How does a protein grip a surface where greasy side chains sit right beside charged ones? Burying a phenyl ring or a leucine is favorable, but covering a neighboring charge or backbone carbonyl strips away water that something must replace. This is the problem posed by a site on a DUF4258 domain-containing protein from Chloroflexota, and the binder facing it is a nanobody. Every structure and every change in binding here comes from computation, and none from measurement.

The target, possibly one domain of the full protein: MGKVISFDESGKFDIYTLRTDVASGKRPLRVTSHAQVEAFKDGLLLADLHYVFEYGEVIEVYPDDQRGLLYSMLPEHNLPAHIVVEDTPREGIIVTAYIPDKGQWTANVRRKGSKGKKR

The starting nanobody: QVQLQESGGGLVQAGGSLRLSCAASGRTSSIFVTGWFRQAPGKEREFVAAITWIGGRTNYADSVKGRFTISRDNAKNTVYLQMNSLKPEDTAVYYCAALSRAGSGFNEIYWGQGTQVTVSS

Structure prediction before any mutation:
């Protein structure tokens, strides 16, 4: 199977628990400087990143890093967006964000062939 | 090319206000987002606020929400950052940034040279 790992298969990245903790105030959600710059380069606002965190689908999991890739269409922009989220005991972290490039992604969710450049 | 010129920085007492301006020139018709970042000594550059060129949609870092207001004057190709209730932790160099769509469809980001804001206690 390709580069998409279902949420059920990871065991090491639990977006549901992270979302619950962020919403209740148990853990903050931080956006890194890198993610802020990458988002700005693609015209994504901070509210867009929070939307993807809240409502996005987990489309890849990186268990060695405790990270997941989330995807959503942004209803206000009619644009797809990706964020990478790291799950740590003390906080959730948006580590990068971008609009998926059609040269690297099929249907915004399936990574093409060889590894695309990490943004 | 797009050129960005910041102005309005300076020294202000805690609780005071400043208004930053970012005037854009050159190929301004392709700009679709303008915003502000800041960098304090020894820290990474961080997002402050942004506004879309069409629709006027705004976004703010949590640390400034409720105190800072970003606005635009499209006729003057200028974006403003009104900074109220300033705190010493707002001390930083503030950079204007603009996102432009090139004729090829690729986005390009342009940075101003920065303006110093210093908030004394």
């Amino acid at each position: 199977m390709g580069k998409v790992i279902s949420f059920d298969e990871s065991g090491k990245f639990d977006i549901y628990t992270l979302r619950t903790d962020v919403a209740s105030g148990k853990r903050p959600l931080r956006v890194t400087s890198h993610a802020q710059v990458e988002a700005f380069k693609d015209g994504l606002l901070l509210a867009d990143l929070h939307y993807v965190f809240e409502y996005g689908e987990v489309i890849e999991v990186y268990p060695d890093d405790q990270r997941g890739l989330l995807y959503s269409m942004l209803p206000e922009h009619n644009l797809p967006a990706h964020i990478v989220v790291e799950d740590t005991p003390r906080e959730g972290i948006i580590v990068t964000a971008y609009i998926p490039d059609k040269g690297q992604w099929t249907a915004n969710v399936r990574r093409k062939g060889s590894k695309g450049k990490k943004r | 090319q797009v050129q960005l010129q910041e102005s309005g920085g300076g020294l202000v007492q805690a609780g005071g206000s400043l208004r930053l301006s970012c005037a854009a020139s050159g190929r301004t018709s392709s700009i679709f987002v303008t915003g502000w970042f800041r960098q304090a000594p020894g820290k990474e550059r961080e997002f402050v606020a942004a506004i879309t060129w069409i629709g006027g949609r705004t976004n703010y870092a949590d640390s400034v929400k409720g105190r800072f207001t970003i606005s635009r004057d499209n006729a003057k190709n200028t974006v403003y950052l009104q900074m109220n209730s300033l705190k010493p932790e707002d001390t930083a160099v503030y950079y204007c940034a603009a996102l432009s769509r090139a004729g090829s469809g690729f986005n390009e980001i342009y940075w101003g040279q920065g303006t110093q804001v210093t908030v004394s206690s």

Residues are numbered sequentially along each chain, not by an antibody scheme. The target presents Gln36, Val37, Phe40, Lys41, Asp42 and Leu46 on helices, and Gly43, Leu45, Glu76 and His77 on loops. At the outset, the nanobody's Val33, Phe37, Ala97, Leu99 and Ile109 surround the target's Phe40, while its Arg57 forms a salt bridge with the target's Glu76. Every mutation is in the nanobody, and each mutant is compared with the parent sequence, the best design up to that point.

## Two alanines

What happens with Ala50Met in CDR2 and Ala98Val in CDR3? Predicted binding is weaker, and the parent sequence stays. Both alanines only graze the target's Phe40, with Ala50 also near its Leu45. The mutant cannot be placed reliably on the target, so perhaps those light contacts leave little room for larger side chains.

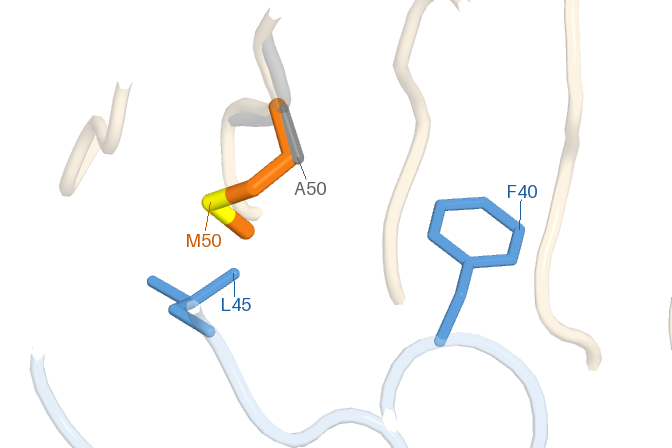
Ala50Met is laid onto the parent's pose beside Phe40 and Leu45, with the old side chain gray, the new one orange and target residues blue. Dashes in these pictures mark polar contacts in a single prediction; some don't hold up in repeat predictions, and the text doesn't count them.

## Moving a positive charge

Can Arg57Ile in CDR2 be combined with Leu99Lys in CDR3? The result is a poorer predicted binder, with no dependable pose, and is set aside. Isoleucine cannot reproduce Arg57's salt bridge to the target's Glu76 or its hydrogen bond to His77. Leu99 lies against the target's Phe40, Lys41 and Asp42, where a lysine would meet a like charge as well as an opposite one. Either mutation could be responsible.

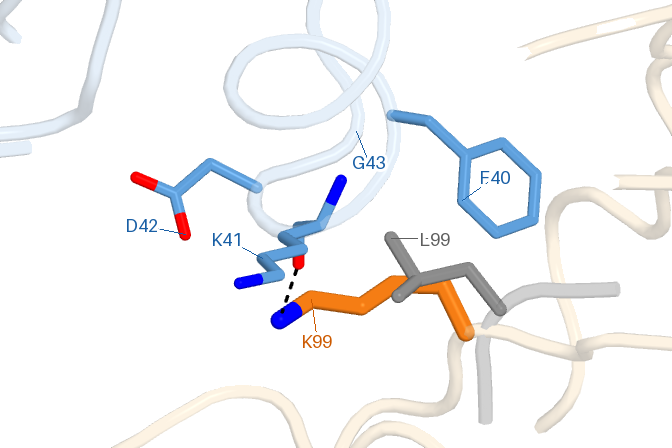
Leu99Lys is shown with the target's Phe40, Lys41, Asp42 and Gly43.

## A lysine and an aspartate

What about Thr52Lys in CDR2 with Ile109Asp in CDR3? This mutant is predicted to bind better and becomes the parent sequence. Where threonine hardly reached the target's Leu45, Lys52 rests against it and hydrogen-bonds to His77. Asp109 gives up isoleucine's contact with the target's Phe40 but stays against Lys41, whose charge may suit it. The binder's Asn59 also gains a hydrogen bond to the backbone of the target's Leu46. The credit cannot be divided between the mutations.

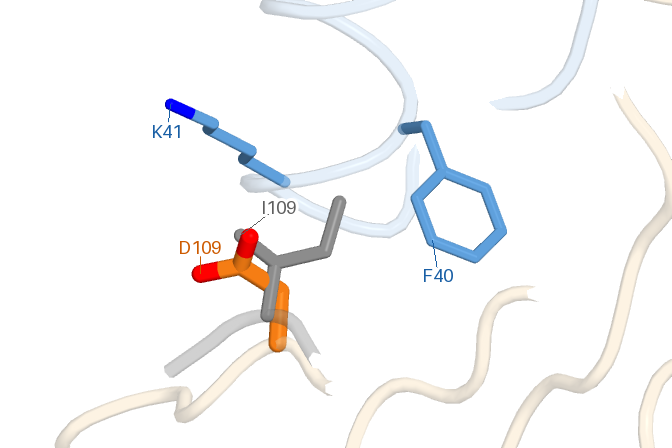
Ile109Asp is shown with the target's Phe40 and Lys41.

## Arginine at 52, isoleucine at 109

How does Lys52Arg fare alongside Asp109Ile? Predicted binding is weaker, so Lys52 and Asp109 remain. Ile109 recovers its contact with the target's Phe40, but Arg52 trades the contacts with Leu45 and His77 for a hydrogen bond to the Gly43 backbone. The binder's Asn59 loses its bond to the target's Leu46. These losses in CDR2 may outweigh the recovered packing.

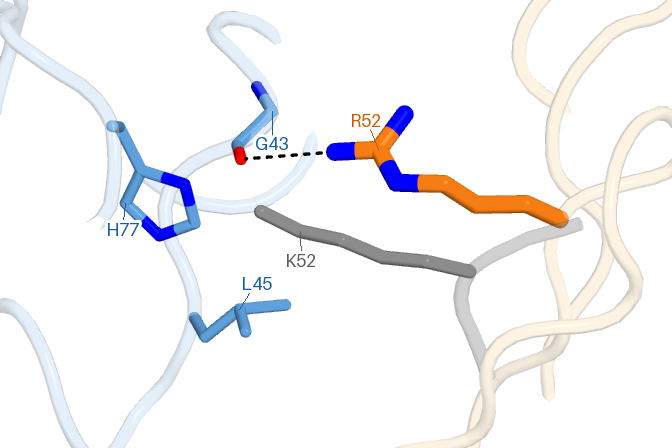
Lys52Arg is shown with the target's Gly43, Leu45 and His77.

## A pair of tryptophans

What do Lys52Trp and Asp109Trp do at the same positions? They are predicted to be severely damaging and are dropped. Lys52 reaches the target's Leu45 and His77, and Asp109 its Lys41, but with tryptophans no convincing complex emerges. Broad, rigid indole rings offer plenty of surface, yet one or both may be too large here.

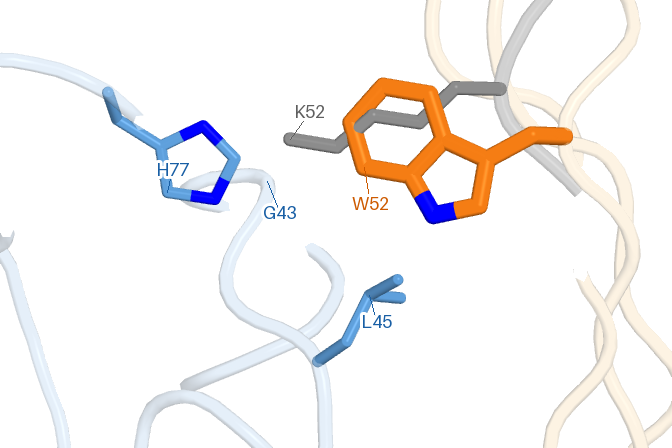
Lys52Trp is shown with the target's Gly43, Leu45 and His77.

## Arginines at 35 and 98

Does the interface accept Gly35Arg in CDR1 with Ala98Arg in CDR3? The mutant is predicted to bind far worse and is discarded. Both original residues are tiny and just brush the target's Phe40. The pose becomes uncertain, plausibly because long, charged side chains would crowd that ring and be hard to keep hydrated.

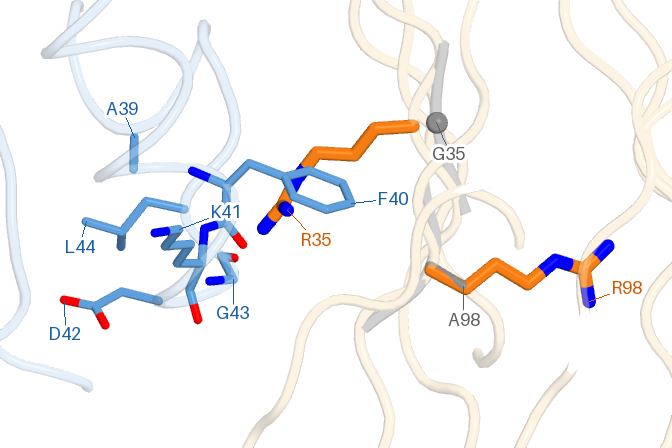
Gly35Arg and Ala98Arg are laid onto the parent's pose beside the target's Ala39 through Leu44.

## A ring at 99

Leucine and phenylalanine are both hydrophobic, so what does Leu99Phe do alone? Predicted binding is much weaker, and leucine stays. Leu99 fits against the target's Phe40 and Lys41, whereas the mutant finds no trustworthy pose. Since the chemistry is similar, the likely problem is the ring's size and shape.

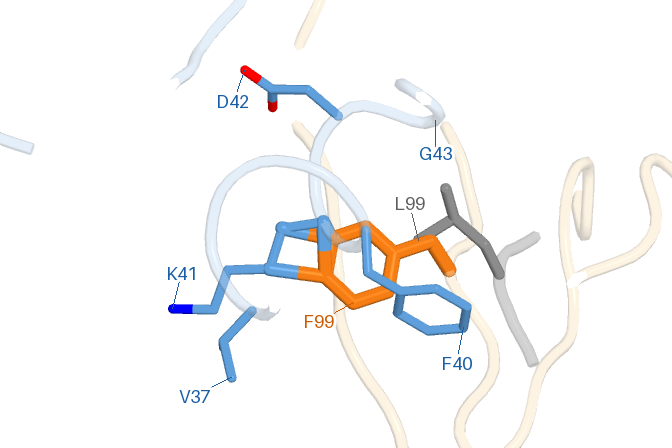
Leu99Phe is shown with the target's Val37 and Phe40 through Gly43.

## Serine at 35, arginine at 97

What follows from Gly35Ser with Ala97Arg in CDR3? This is a poorer predicted binder and is not kept. Ser35 makes no lasting target contact, and Arg97 replaces alanine's packing on the target's Phe40 with a hydrogen bond to the Lys41 backbone. The nanobody shifts, gaining some contacts, but its Val33 leaves the target's Phe40 and its Phe37 leaves Gln36 and Val37. The new contacts apparently do not repay the disturbed packing on the helix.

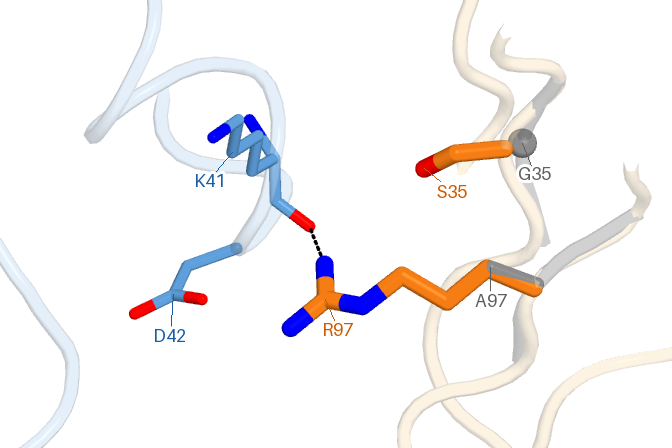
Ala97Arg and Gly35Ser are shown near the target's Lys41 and Asp42, with the old binder laid onto the new pose.

## Isoleucine at 35

And Gly35Ile by itself? It is predicted to be highly damaging, so glycine remains. Glycine only skims the target's Phe40, and isoleucine might seem a natural partner for that ring, yet no reliable pose results. This suggests that the space left by glycine is needed, whether for the target or for the nanobody's own fold.

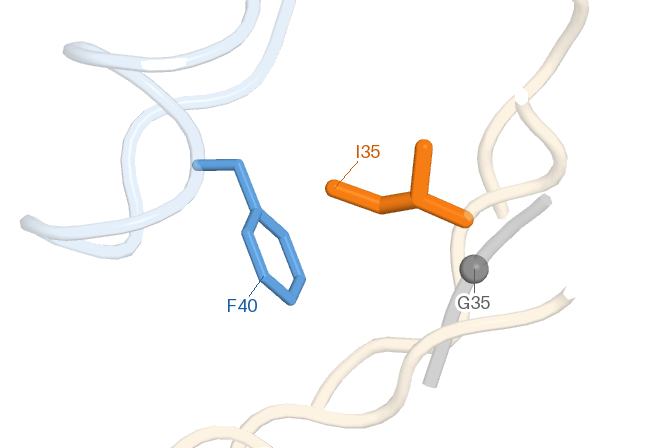
Gly35Ile is shown with the target's Phe40.

## Threonine at 35, arginine at 59

How do Gly35Thr and Asn59Arg, in CDR2, perform together? Predicted binding is far weaker, the placement is unresolved, and neither is retained. Threonine puts a branched side chain where glycine sits close to the target's Phe40. Arginine replaces a compact amide that lies on the target's Leu45 and Leu46 and bonds to the Leu46 backbone. Crowding at 35 could suffice, so this says little about 59.

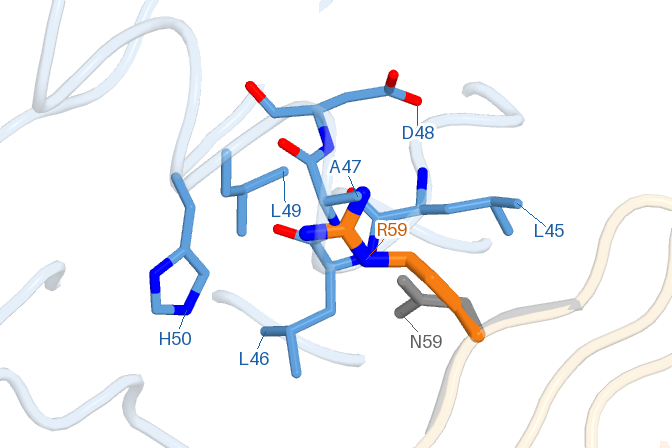
Asn59Arg is laid onto the parent's pose beside the target's Leu45 through His50.

## Tyrosine at 33

What does Val33Tyr in CDR1 bring? Predicted binding is stronger, and this mutant is the new parent sequence. Valine touches only the target's Phe40, while tyrosine keeps that contact and extends over Gly43 and Leu45. A flat ring can lie close to a glycine, which has no side chain in the way, and that probably helps. The binder's Lys52 also switches its hydrogen bond from the target's His77 to the Gly43 backbone.

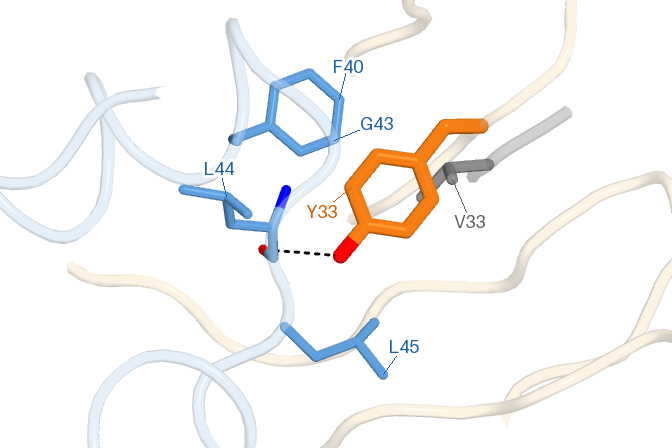
Val33Tyr is shown with the target's Phe40, Gly43, Leu44 and Leu45.

## Two hydroxyl groups

What comes of Lys52Tyr with Leu99Thr? The pair is predicted to be advantageous, and both are carried forward. Tyr52 preserves the hydrogen bond to the target's Gly43 backbone and adds packing on Gly43, Leu45 and His77. The smaller Thr99 still touches the target's Lys41, but exchanges leucine's packing on Phe40 for a hydrogen bond to its backbone. The binder's Ala50 now settles against that ring. Either mutation, or both, could supply the gain.

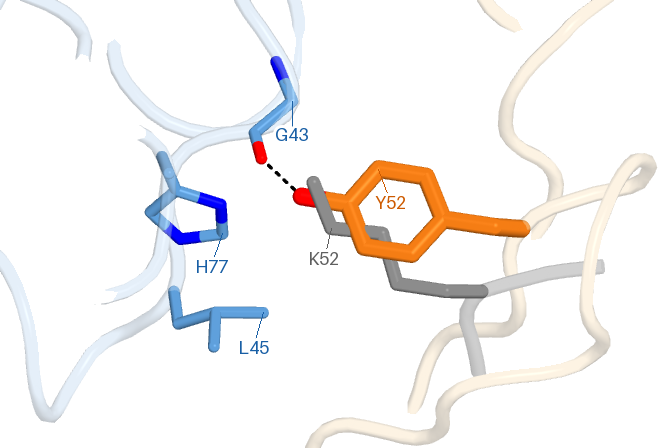
Lys52Tyr is shown with the target's Gly43, Leu45 and His77.

## Isoleucine at 33, tryptophan at 59

Where do Tyr33Ile and Asn59Trp lead? They give a much poorer predicted binder with no credible pose, and the parent sequence stands. Isoleucine probably cannot span the target's Phe40 and Gly43 as tyrosine does, while tryptophan adds considerable bulk where Asn59 meets the target's Leu45. Lost coverage and crowding are both plausible.

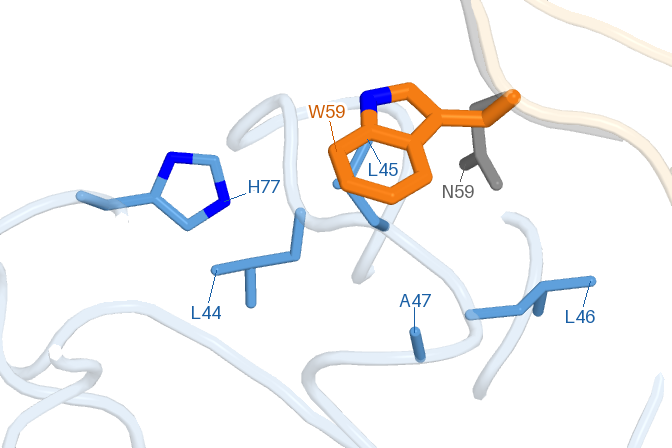
Asn59Trp is laid onto the parent's pose beside the target's Leu44 through Ala47 and His77.

## Polar residues in CDR3

Can Thr99Gln and Asn107Glu substitute for the existing polar side chains? The mutant is predicted to bind much worse and is left behind. Thr99 and Asn107 hydrogen-bond to the target's backbone at Phe40 and Lys41, respectively, and the mutant has no secure placement. Such bonds depend on exact reach, and both replacements are longer. Glutamate also cannot donate a side-chain hydrogen bond and may be repelled by the target's Asp42.

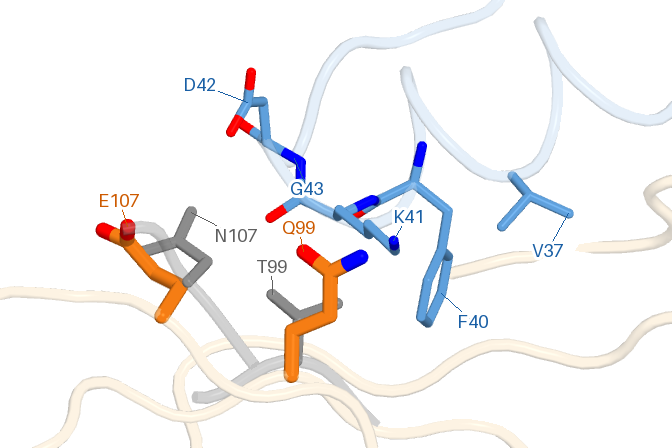
Thr99Gln and Asn107Glu are laid onto the parent's pose beside the target's Val37 and Phe40 through Gly43.

## Positions 50 and 59

What is the effect of Ala50Tyr with Asn59Val? Predicted binding falls sharply, so neither is adopted. Ala50 already rests on the target's Phe40 and Asn59 on its Leu45, and the mutant yields no believable complex. As with methionine earlier, position 50 may lack room, although each time a second mutation clouds the reading.

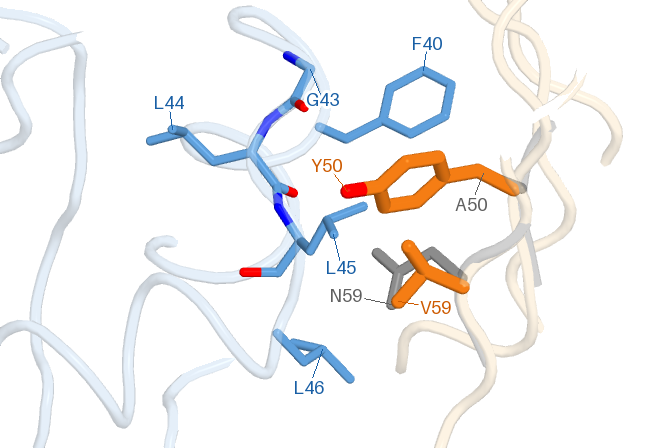
Asn59Val and Ala50Tyr are laid onto the parent's pose beside the target's Phe40 and Gly43 through Leu46.

## Serine at 59, tyrosine at 99

How about Asn59Ser with Thr99Tyr? The combination is predicted to be very damaging, leaves the pose in doubt, and is rejected. Serine offers the target's Leu45 less surface than asparagine does. Tyrosine has a hydroxyl, but holds it much farther out than the threonine that bonds to the target's Phe40 backbone. The earlier phenylalanine result makes a ring at 99 a likely suspect.

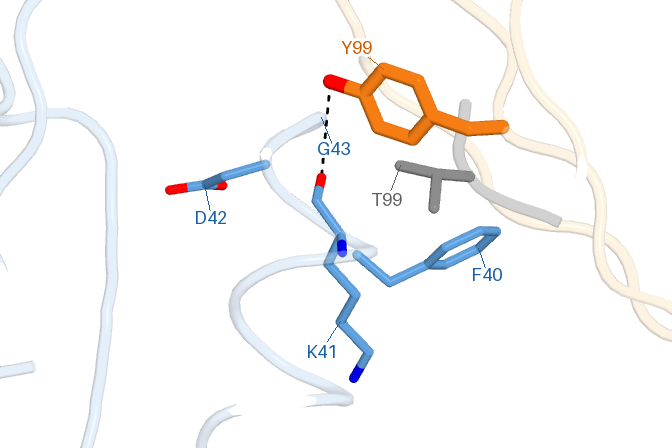
Thr99Tyr is shown with the target's Phe40, Lys41, Asp42 and Gly43.

## Hydroxyl to methyl at 34

Does Thr34Val in CDR1 matter? It is predicted to be tolerated, with binding about the same, so threonine is kept. The two similarly shaped residues both make only glancing contact with the target's Phe40. Nearby, the binder's Phe32 picks up the target's Asp42, and Thr99 packs on Phe40 while moving its hydrogen bond to the Lys41 backbone. These adjustments seem to bring no net benefit.

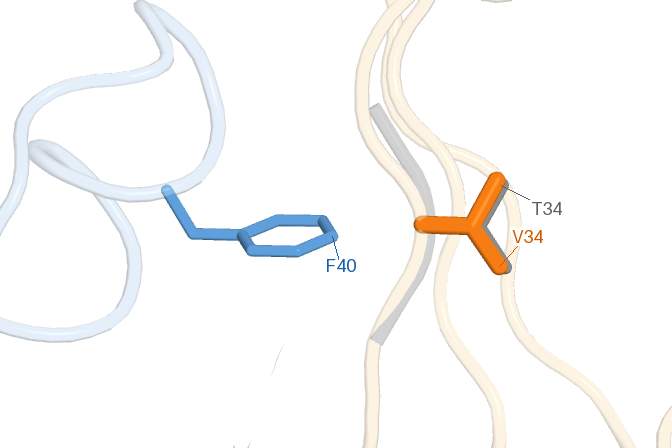
Thr34Val is shown with the target's Phe40.

## Serine at 103, leucine at 109

What happens with Gly103Ser and Asp109Leu, both in CDR3? This is a better predicted binder, and it takes over as the parent sequence. Leu109 lies against the target's Phe40 as well as Lys41, and the binder's Phe47 also gains contact with Phe40. Fuller burial of that ring may help, but isoleucine made the same contacts at 109 in poorer designs, so shape or context must count too. Position 103 has no sustained target contact either way, though serine could influence the loop.

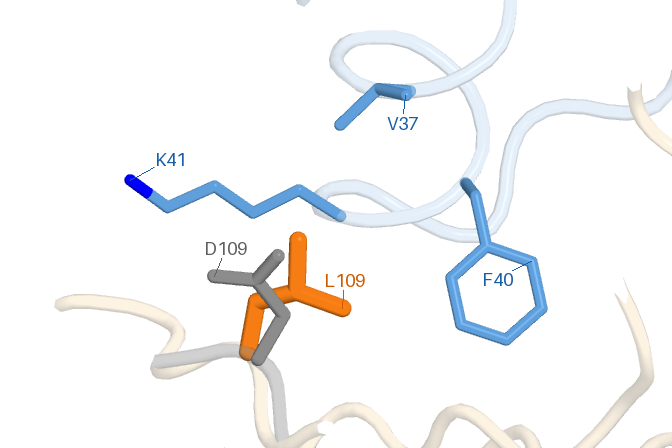
Asp109Leu is shown with the target's Val37, Phe40 and Lys41.

## Lysine at 52, threonine at 106

What changes with Tyr52Lys and Phe106Thr in CDR3? Predicted binding is essentially unchanged, and the parent sequence is retained. Lys52 keeps the hydrogen bond to the target's Gly43 backbone but loses tyrosine's packing on Gly43 and Leu45. Neither residue at 106 engages the target consistently. The ring at 52 therefore seems dispensable, unless the mutation at 106 masks its loss.

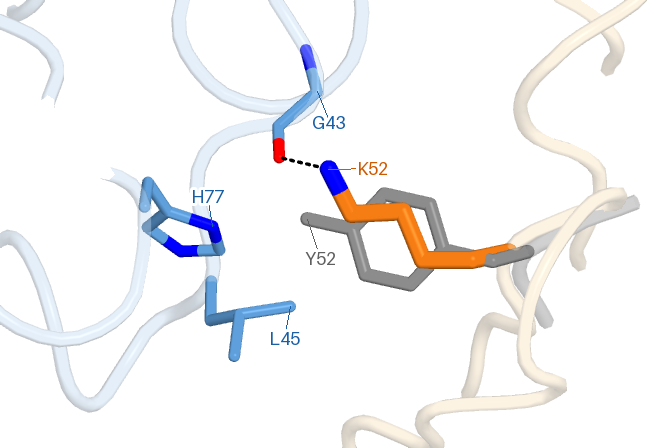
Tyr52Lys is shown with the target's Gly43, Leu45 and His77.

## What this target wants

The best design carries Val33Tyr, Thr52Tyr, Leu99Thr, Gly103Ser and Ile109Leu relative to the start. It is predicted to bind far better than the starting nanobody, with a confidently modelled interface.

Its sequence: QVQLQESGGGLVQAGGSLRLSCAASGRTSSIFYTGWFRQAPGKEREFVAAIYWIGGRTNYADSVKGRFTISRDNAKNTVYLQMNSLKPEDTAVYYCAATSRASSGFNELYWGQGTQVTVSS

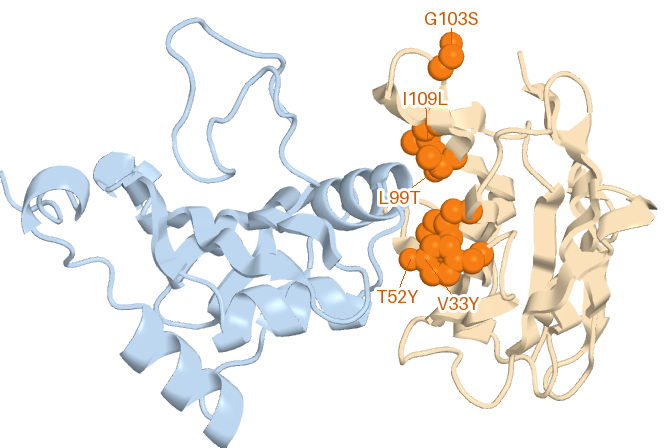
The whole complex is shown with the target pale blue, the binder pale orange and the side chains that differ from the start as orange spheres.

The predictions favor a close-fitting hydrophobic enclosure for the target's Phe40, built from the binder's Tyr33, Phe37, Phe47, Ala50, Ala97 and Leu109. Tyrosine at 33, which also covers the target's Gly43, is the one gain traced to a single mutation. The framework extends the grip, with the binder's Phe37, Phe47 and Trp111 against the target's Gln36 or Val37, and its Glu44 and Arg45 at the target's Ser33.

Around that core, the predictions favor polar side chains of the right reach: tyrosine or lysine at 52 for the target's Gly43 backbone, a compact threonine at 99 for the Phe40 backbone, and asparagine at 107 for Lys41 and Asp42. The binder's Arg57 pairs with the target's Glu76 and its Asn59 lies on Leu45. Both seem worth keeping, although neither was mutated alone.

The clearest things to avoid are a bulky side chain in place of Gly35 and an aromatic ring at 99. On the weaker evidence of paired mutations, the predictions also favor keeping 50, 97 and 98 small and keeping tryptophan out of 52, 59 and 109.